Binding a polar strand and loop on a MaoC-like domain-containing protein

A surface rich in arginine, aspartate and threonine poses a difficult problem for an antibody. These groups are well solvated, and a binder that covers them must replace the hydrogen bonds they made with water. The site considered here, formed by neighbouring strands and a loop of a MaoC-like domain-containing protein from Rhodococcus, was such a surface.

Target sequence: MAAEIVTIASLRVGDTATRRFVVDASAVDAYADLSDDHNPIHVDAEYAASTPFGRRVAHGMLVAGYVQSALTSLVAPGGVSKSYALELHAPTFVDSVVDATMTCVEADPRTGRAHFDVKITEVDTGTVVISGQAVVAFKKSAPGG

Starting antibody Fv: VH: QVQLQESGPGLVKPSETLSLTCTVSGFPVNHAGNHWVRQAPGKGLEWLGVIWTNGETNYNTPFTSRLTISVDTSKNQFSLKLSSVTAADTAVYYCARVGSPALAHWGQGTLVTVSS VL: EIVLTQSPDFQSVTPKEKVTITCRASQSVFIALHWYQQKPDQSPKLLIKHISKLESGIPSRFSGSGSGTDFTLTINSLEAEDAATYYCQQDSEGTSTFGQGTKLEIK

Modelled complex:
């Protein structure tokens, strides 16, 4: 099925997408290599066991990045991310399962901008690990008349 | 080794409150989501709700006005209260716990009969 | 509310046959779909999580597949002990629902 271009008119307030991710050791190791962030709290199980966390934690930005998948399901092709403003509330431990949810809270055809609430929740505990907002730009509507 | 055990009265009168407790062993009660599920005789499984590690709850929509799930960390227990019961609430009640993910741990179930 | 609809409600099966059970979600649950087995007078037992991942200790004759809204549980060579009722469950978005169940009986 050919993908249709998404426009601001396709979005409605309340439109929501949720995508689930397993944050296993291989994902964290791959992100460590990709980002060149080898902080031992992420990659060294023996070191992590000695900290108050007690076990390896995923990179905060790896987990935050999962919102892009949910956003793409709502706005691609056609929408381009302009900003993310996110707050990291809690660690995500290796082998956690998270739900990344994007909810449209504003879609303005005059500016061509849509605003989304972002929430990432750890599935086993219900903990909100990340929350915030994202802004997506689309081509603006033609002038009236 | 996580073990779950339901306890409470097996008979409840109509209009009263059904009250059950699930005792958790082998794992702290407040380290994962804890669920209640019921099954009317000869029927399928019906999810009732969950209490999360921060004390927040999500309830199945038909039960939002009657259901309370709570936790007691000092006894390593979580509980169900269902108010204003009718014969339709007669069921086996299970407590269940998330095991990364999905409900990997179940109690044996306890039959509660609502009858005059 | 996400509704899960299983097919069939009931199936009479012969040992060593391949059995399939379907589950259809009223909206996408992405990978948040799990399968349980319940034998008479027993608690449900987790078989498969996240569509296709076998829970530890579950025989390899069980498998799961599907995506989004359409899911399948397969028993590749049925054994007599597999006579049970099977349920799909979704846990997307912080709540949960079960399918109505599929009962398998041995001929």

All structures described here, and every gain, loss or tie in binding, were computational estimates rather than measurements. Residues are numbered sequentially along each chain; antibody residues carry the prefix VH or VL, and unprefixed residues belong to the target.

In the starting model, VH G33, VH W52, VH T53 and VH V98 met the target loop from D124 to G126. The light chain gathered around R20 on a strand: VL F30, VL I31 and VL A32 lay against it, VL H50 hydrogen-bonded to it, and VL D91 paired with its charge. Each round mutated the best design so far, called the parent.

1. Carrying VL I31W + VL H50W, the binder was predicted to be severely impaired in binding relative to the parent. Both original residues had touched R20, and the histidine had also rested on V97. The variant could not be placed reliably on the target. Two indole rings may have crowded the arginine, although neither mutation was tested alone.

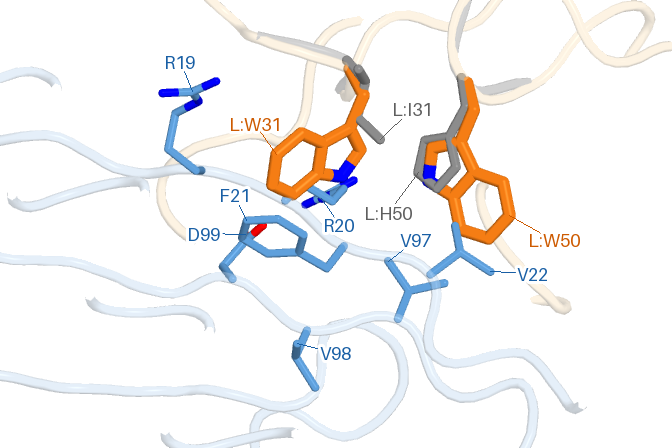
VL I31W and VL H50W overlaid on the parent's pose near R20, V22 and V97, with old side chains gray, new ones orange and target residues blue. Each close-up shows one of several predicted models, with close polar atoms joined by dashes; the description keeps to bonds found in a majority of the models.

2. With VH W52G + VL S92L, the binder likely ranked far below the parent. The tryptophan had covered T125 and G126, whereas the serine only grazed R20. Glycine removed a broad packing surface, but with two changes and no dependable model of the complex, the loss could not be assigned to either.

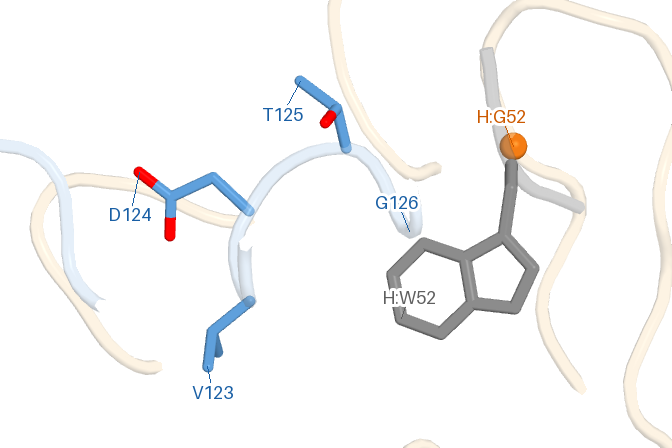
VH W52G overlaid on the parent's pose beside target residues V123 to G126.

3. VH W52Y + VH T53I against the parent gave a large predicted binding advantage to the parent. VH T53 had hydrogen-bonded to the T125 backbone through both its main chain and its hydroxyl. Isoleucine lacks that hydroxyl, and tyrosine offers a smaller ring than tryptophan. Either change might have mattered, but the variant's binding mode was unresolved.

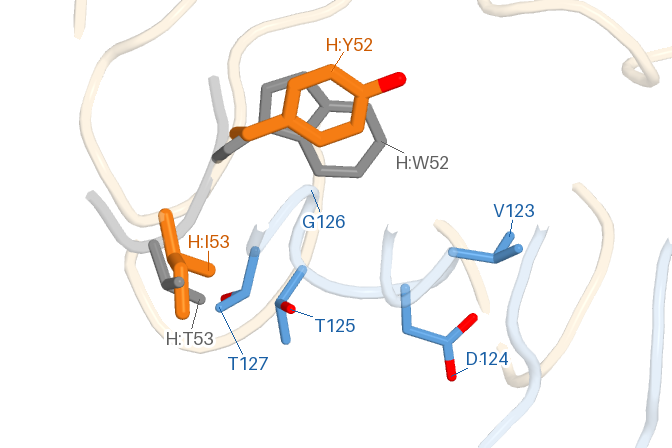
VH W52Y and VH T53I beside the target loop from V123 to T127.

4. Carrying VL S92L alone, the binder was greatly impaired in computed binding. The serine's marginal contact with R20 did not explain so large an effect, and no trustworthy complex emerged for leucine. This mutation could therefore have accounted for round 2, leaving the cost of VH W52G unknown.

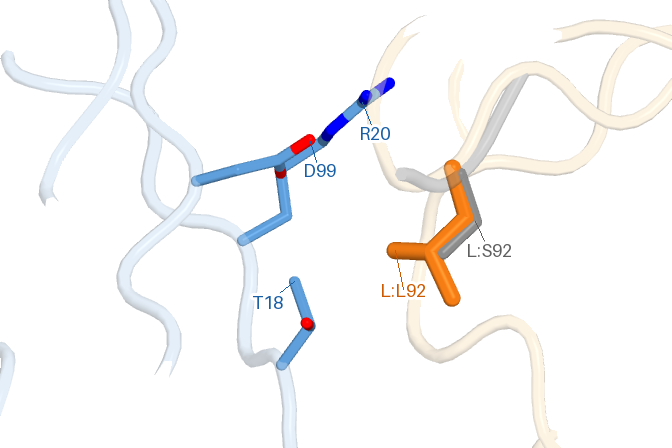
VL S92L superimposed on the parent's pose near T18, R20 and D99.

5. With VL I31T, the binder likely fell far below the parent. Isoleucine had lain against R20, while the variant had no well-defined position on the target. Threonine keeps the branched shape but is shorter and more polar, suggesting that the arginine needed a fuller nonpolar surface beside it.

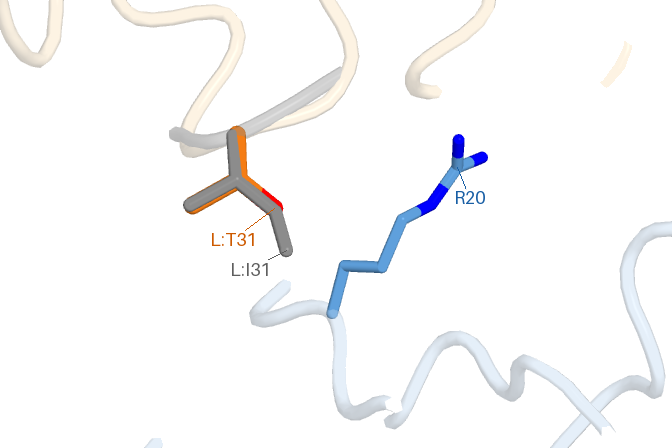
VL I31T superimposed on the parent's pose next to R20.

6. For VH T53Y + VH P101L versus the parent, predicted binding strongly favored the parent. The threonine had bonded to T125, and the proline had lightly brushed V97, V123 and D124. Larger side chains may have fitted poorly against the loop, but no reliable structure was available to show this.

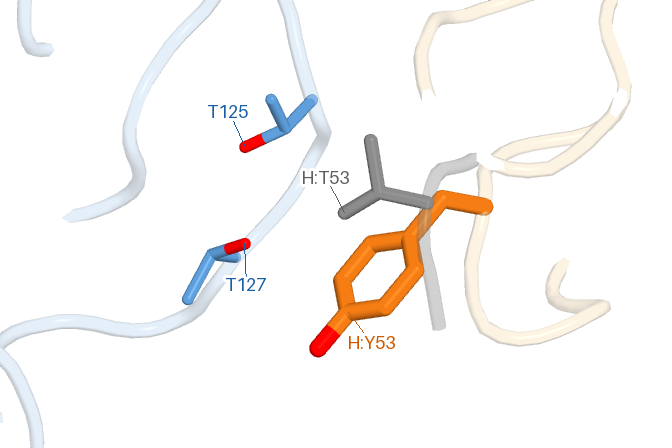
VH T53Y with target residues T125 and T127.

7. Carrying VL F30S, the binder was improved in predicted binding. Phenylalanine had leaned on R19 and R20; serine kept the R19 contact and hydrogen-bonded to the backbone of R20. A small hydroxyl group apparently suited this polar stretch of strand better than an aromatic ring. The variant became the parent.

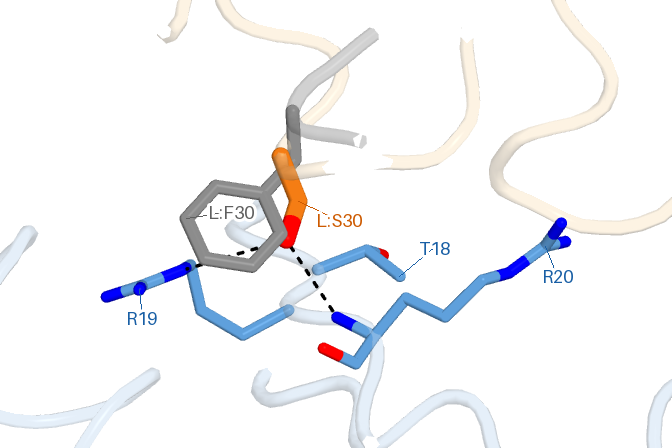
VL F30S beside T18, R19 and R20.

8. With VL S92L, the binder likely ranked far below this new parent. The serine had only skimmed T18, R20 and D99, and the leucine variant again could not be positioned with confidence. Serine at VL 30 had evidently not made the mutation tolerable.

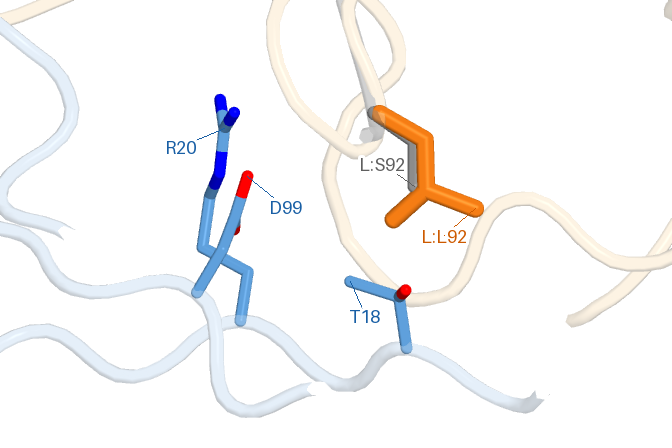
VL S92L laid onto the parent's pose, with T18, R20 and D99.

9. VH P101G against the parent gave the predicted binding advantage to the variant. Proline had scarcely reached D124, whereas the backbones of both VH G101 and VH S100 now hydrogen-bonded to it, although VL E93 lost its contact with T18. Replacing proline frees an amide NH and loosens the main chain, which plausibly let CDR-H3 settle around the aspartate. The mutation was carried forward with VL F30S.

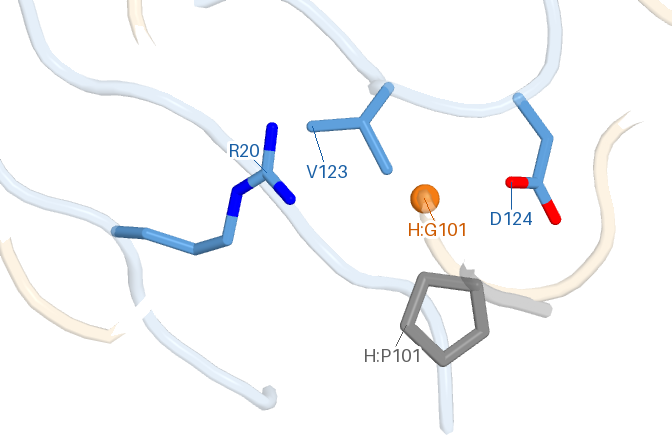
VH P101G with R20, V123 and D124.

10. Carrying VL S92Y, the binder was essentially unchanged in computed binding. In this parent the serine had no consistent partner. Tyrosine lay on T18 and bonded to its backbone, and VL E93 also gained packing and a hydrogen bond there. A large residue could thus fit, but the added contacts brought no clear benefit, and the parent was retained.

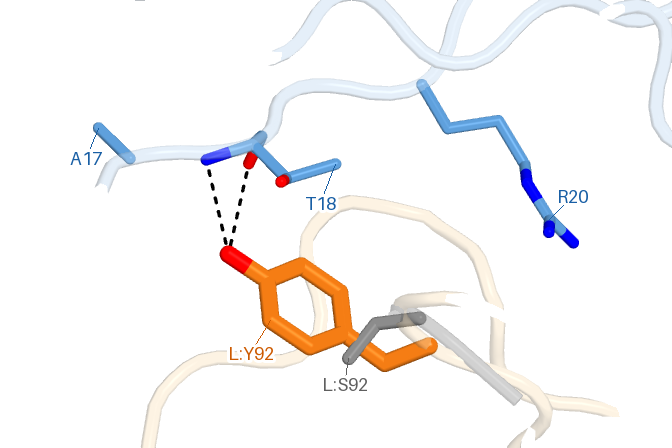
VL S92Y near A17, T18 and R20.

11. With VH V98H, the binder likely ranked alongside the parent. Histidine preserved valine's contact with D124 and added a hydrogen bond to it. The cost of removing water from the imidazole may have cancelled that gain. Valine was kept.

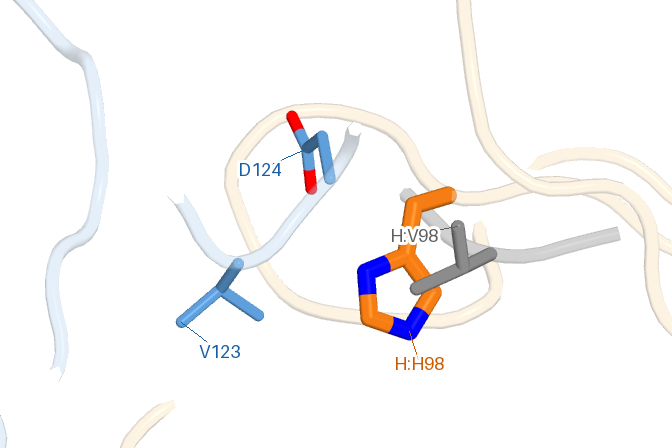
VH V98H beside V123 and D124.

12. For VL I31V versus the parent, predicted binding favored the parent by a wide margin. Valine still touched R20, but neighbouring VL S30 lost its contact with R19. Since valine is nonpolar, polarity alone seemed unlikely to explain round 5. Both replacements lacked isoleucine's extra carbon, which may have helped seat CDR-L1.

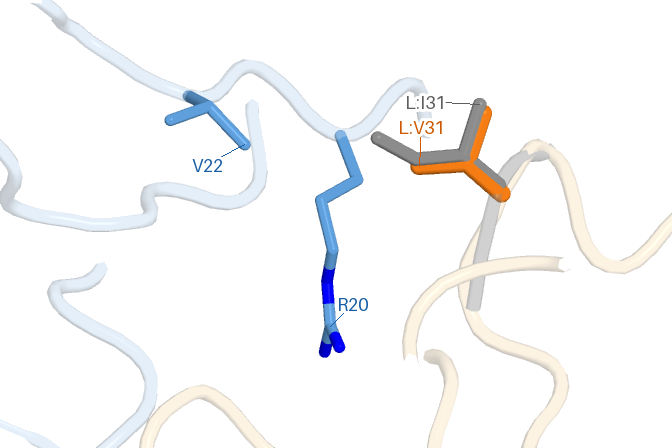
VL I31V with R20 and V22.

13. Carrying VL S30N + VL D91W, the binder was expected to bind much more weakly than the parent. Asparagine reproduced the serine's contacts. Tryptophan, however, merely rested against R20, where the aspartate had supplied a salt bridge and a main-chain hydrogen bond. Losing the arginine's charge partner was the likelier cause, though it was not isolated.

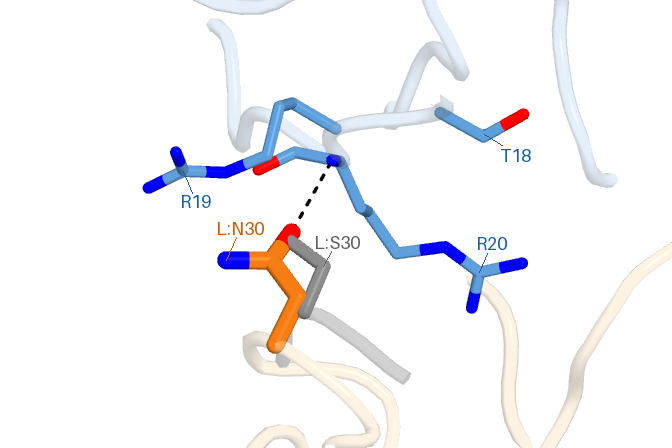
VL S30N alongside T18, R19 and R20.

14. With VL S30Y + VL H50Y, the binder likely stood far below the parent. Both original residues had hydrogen-bonded to R20, serine to its backbone, and no credible bound arrangement was found for the variant. The bulkier tyrosines may have disrupted those bonds, but their separate effects remained unknown.

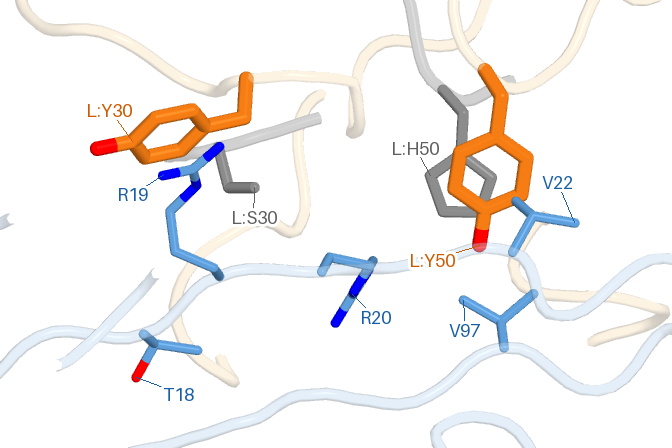
VL S30Y and VL H50Y around R19, R20 and V97.

15. VL S30E + VL I31W against the parent left a large computed binding advantage with the parent. Glutamate touched R19 but gave up serine's bond to the R20 backbone. Tryptophan bonded to that backbone itself and spread across R20, F21 and V22. Meanwhile, R20 lost its packing with VL A32 and its bond to the VL D91 main chain, suggesting that the new contacts had displaced more useful ones.

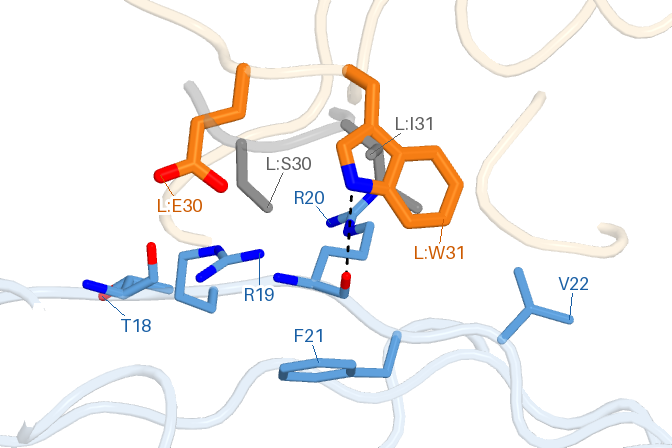
VL S30E and VL I31W along target residues T18 to V22.

16. Carrying VH A32K + VL S92L, the binder was greatly improved in predicted binding and became the parent. Alanine had hardly met D124, whereas lysine lay against it and formed a salt bridge. Leucine, replacing an unengaged serine, contacted T18, while VL E93 gained packing and a hydrogen bond with T18 and a main-chain bond to D99. Charge pairing was an attractive explanation, but neither mutation was tested alone on this parent. Leucine's earlier failures, all preceding VH P101G, suggested that its effect depended on the surrounding sequence.

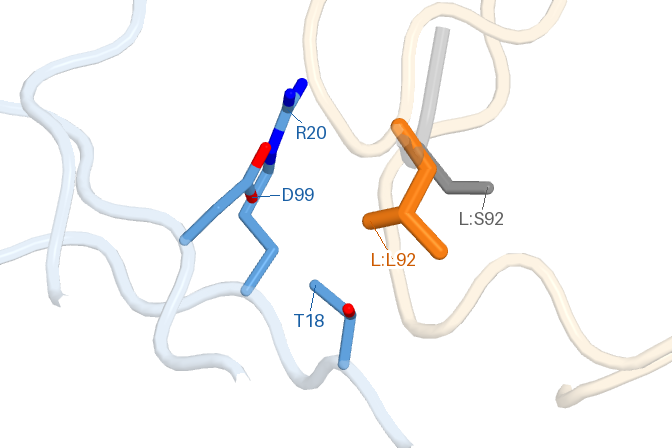
VL S92L with T18, R20 and D99.

17. With VH T53S + VL A32H, the binder likely ranked far below the parent. Serine kept threonine's packing and main-chain bond with T125 but lost the side-chain hydrogen bond. Histidine touched R20, as alanine had, and also bonded to D99. Yet VL S30 lost its hold on R19 and R20, and VL D91 its main-chain bond to R20. The larger ring may have shifted the light chain, although either mutation could have contributed.

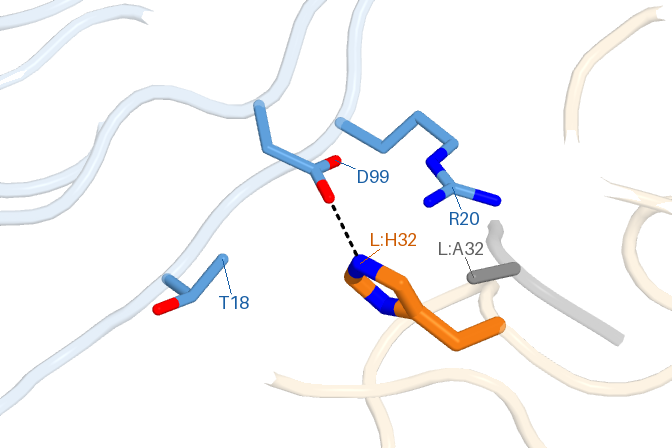
VL A32H near T18, R20 and D99.

The best design overall came from round 16. It combined VH A32K + VH P101G + VL F30S + VL S92L, had a confidently modelled interface, and was predicted to bind far better than the starting Fv.

Final sequence: VH: QVQLQESGPGLVKPSETLSLTCTVSGFPVNHKGNHWVRQAPGKGLEWLGVIWTNGETNYNTPFTSRLTISVDTSKNQFSLKLSSVTAADTAVYYCARVGSGALAHWGQGTLVTVSS VL: EIVLTQSPDFQSVTPKEKVTITCRASQSVSIALHWYQQKPDQSPKLLIKHISKLESGIPSRFSGSGSGTDFTLTINSLEAEDAATYYCQQDLEGTSTFGQGTKLEIK

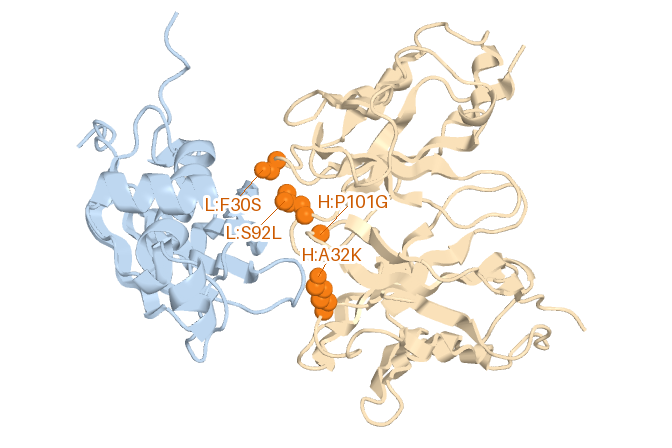
The whole final complex, with the target pale blue, the binder pale orange and side chains that differ from the start as orange spheres.

The predictions favored a binder organized around two charged target residues, D124 and R20. At D124, the preferred design offered backbone hydrogen bonds from VH G33, VH S100 and a flexible glycine at VH 101, together with a positive side chain at VH 32. Valine and histidine served about equally at VH 98. Along the rest of that loop, it retained a broad aromatic ring at VH 52 and a hydrogen-bonding threonine at VH 53, although these were only varied in pairs of mutations.

At R20, the predictions favored a small hydrogen-bonding residue at VL 30 and specifically isoleucine at VL 31. Paired mutations also supported keeping a small alanine at VL 32, histidine at VL 50 and a carboxylate at VL 91. Leucine at VL 92 and glutamate at VL 93 extended the interface to T18, but leucine fared well only in the final combination. The changes to avoid were shortening VL I31, crowding R20 with large rings, and giving up established backbone bonds or the arginine's salt bridge for additional contact area.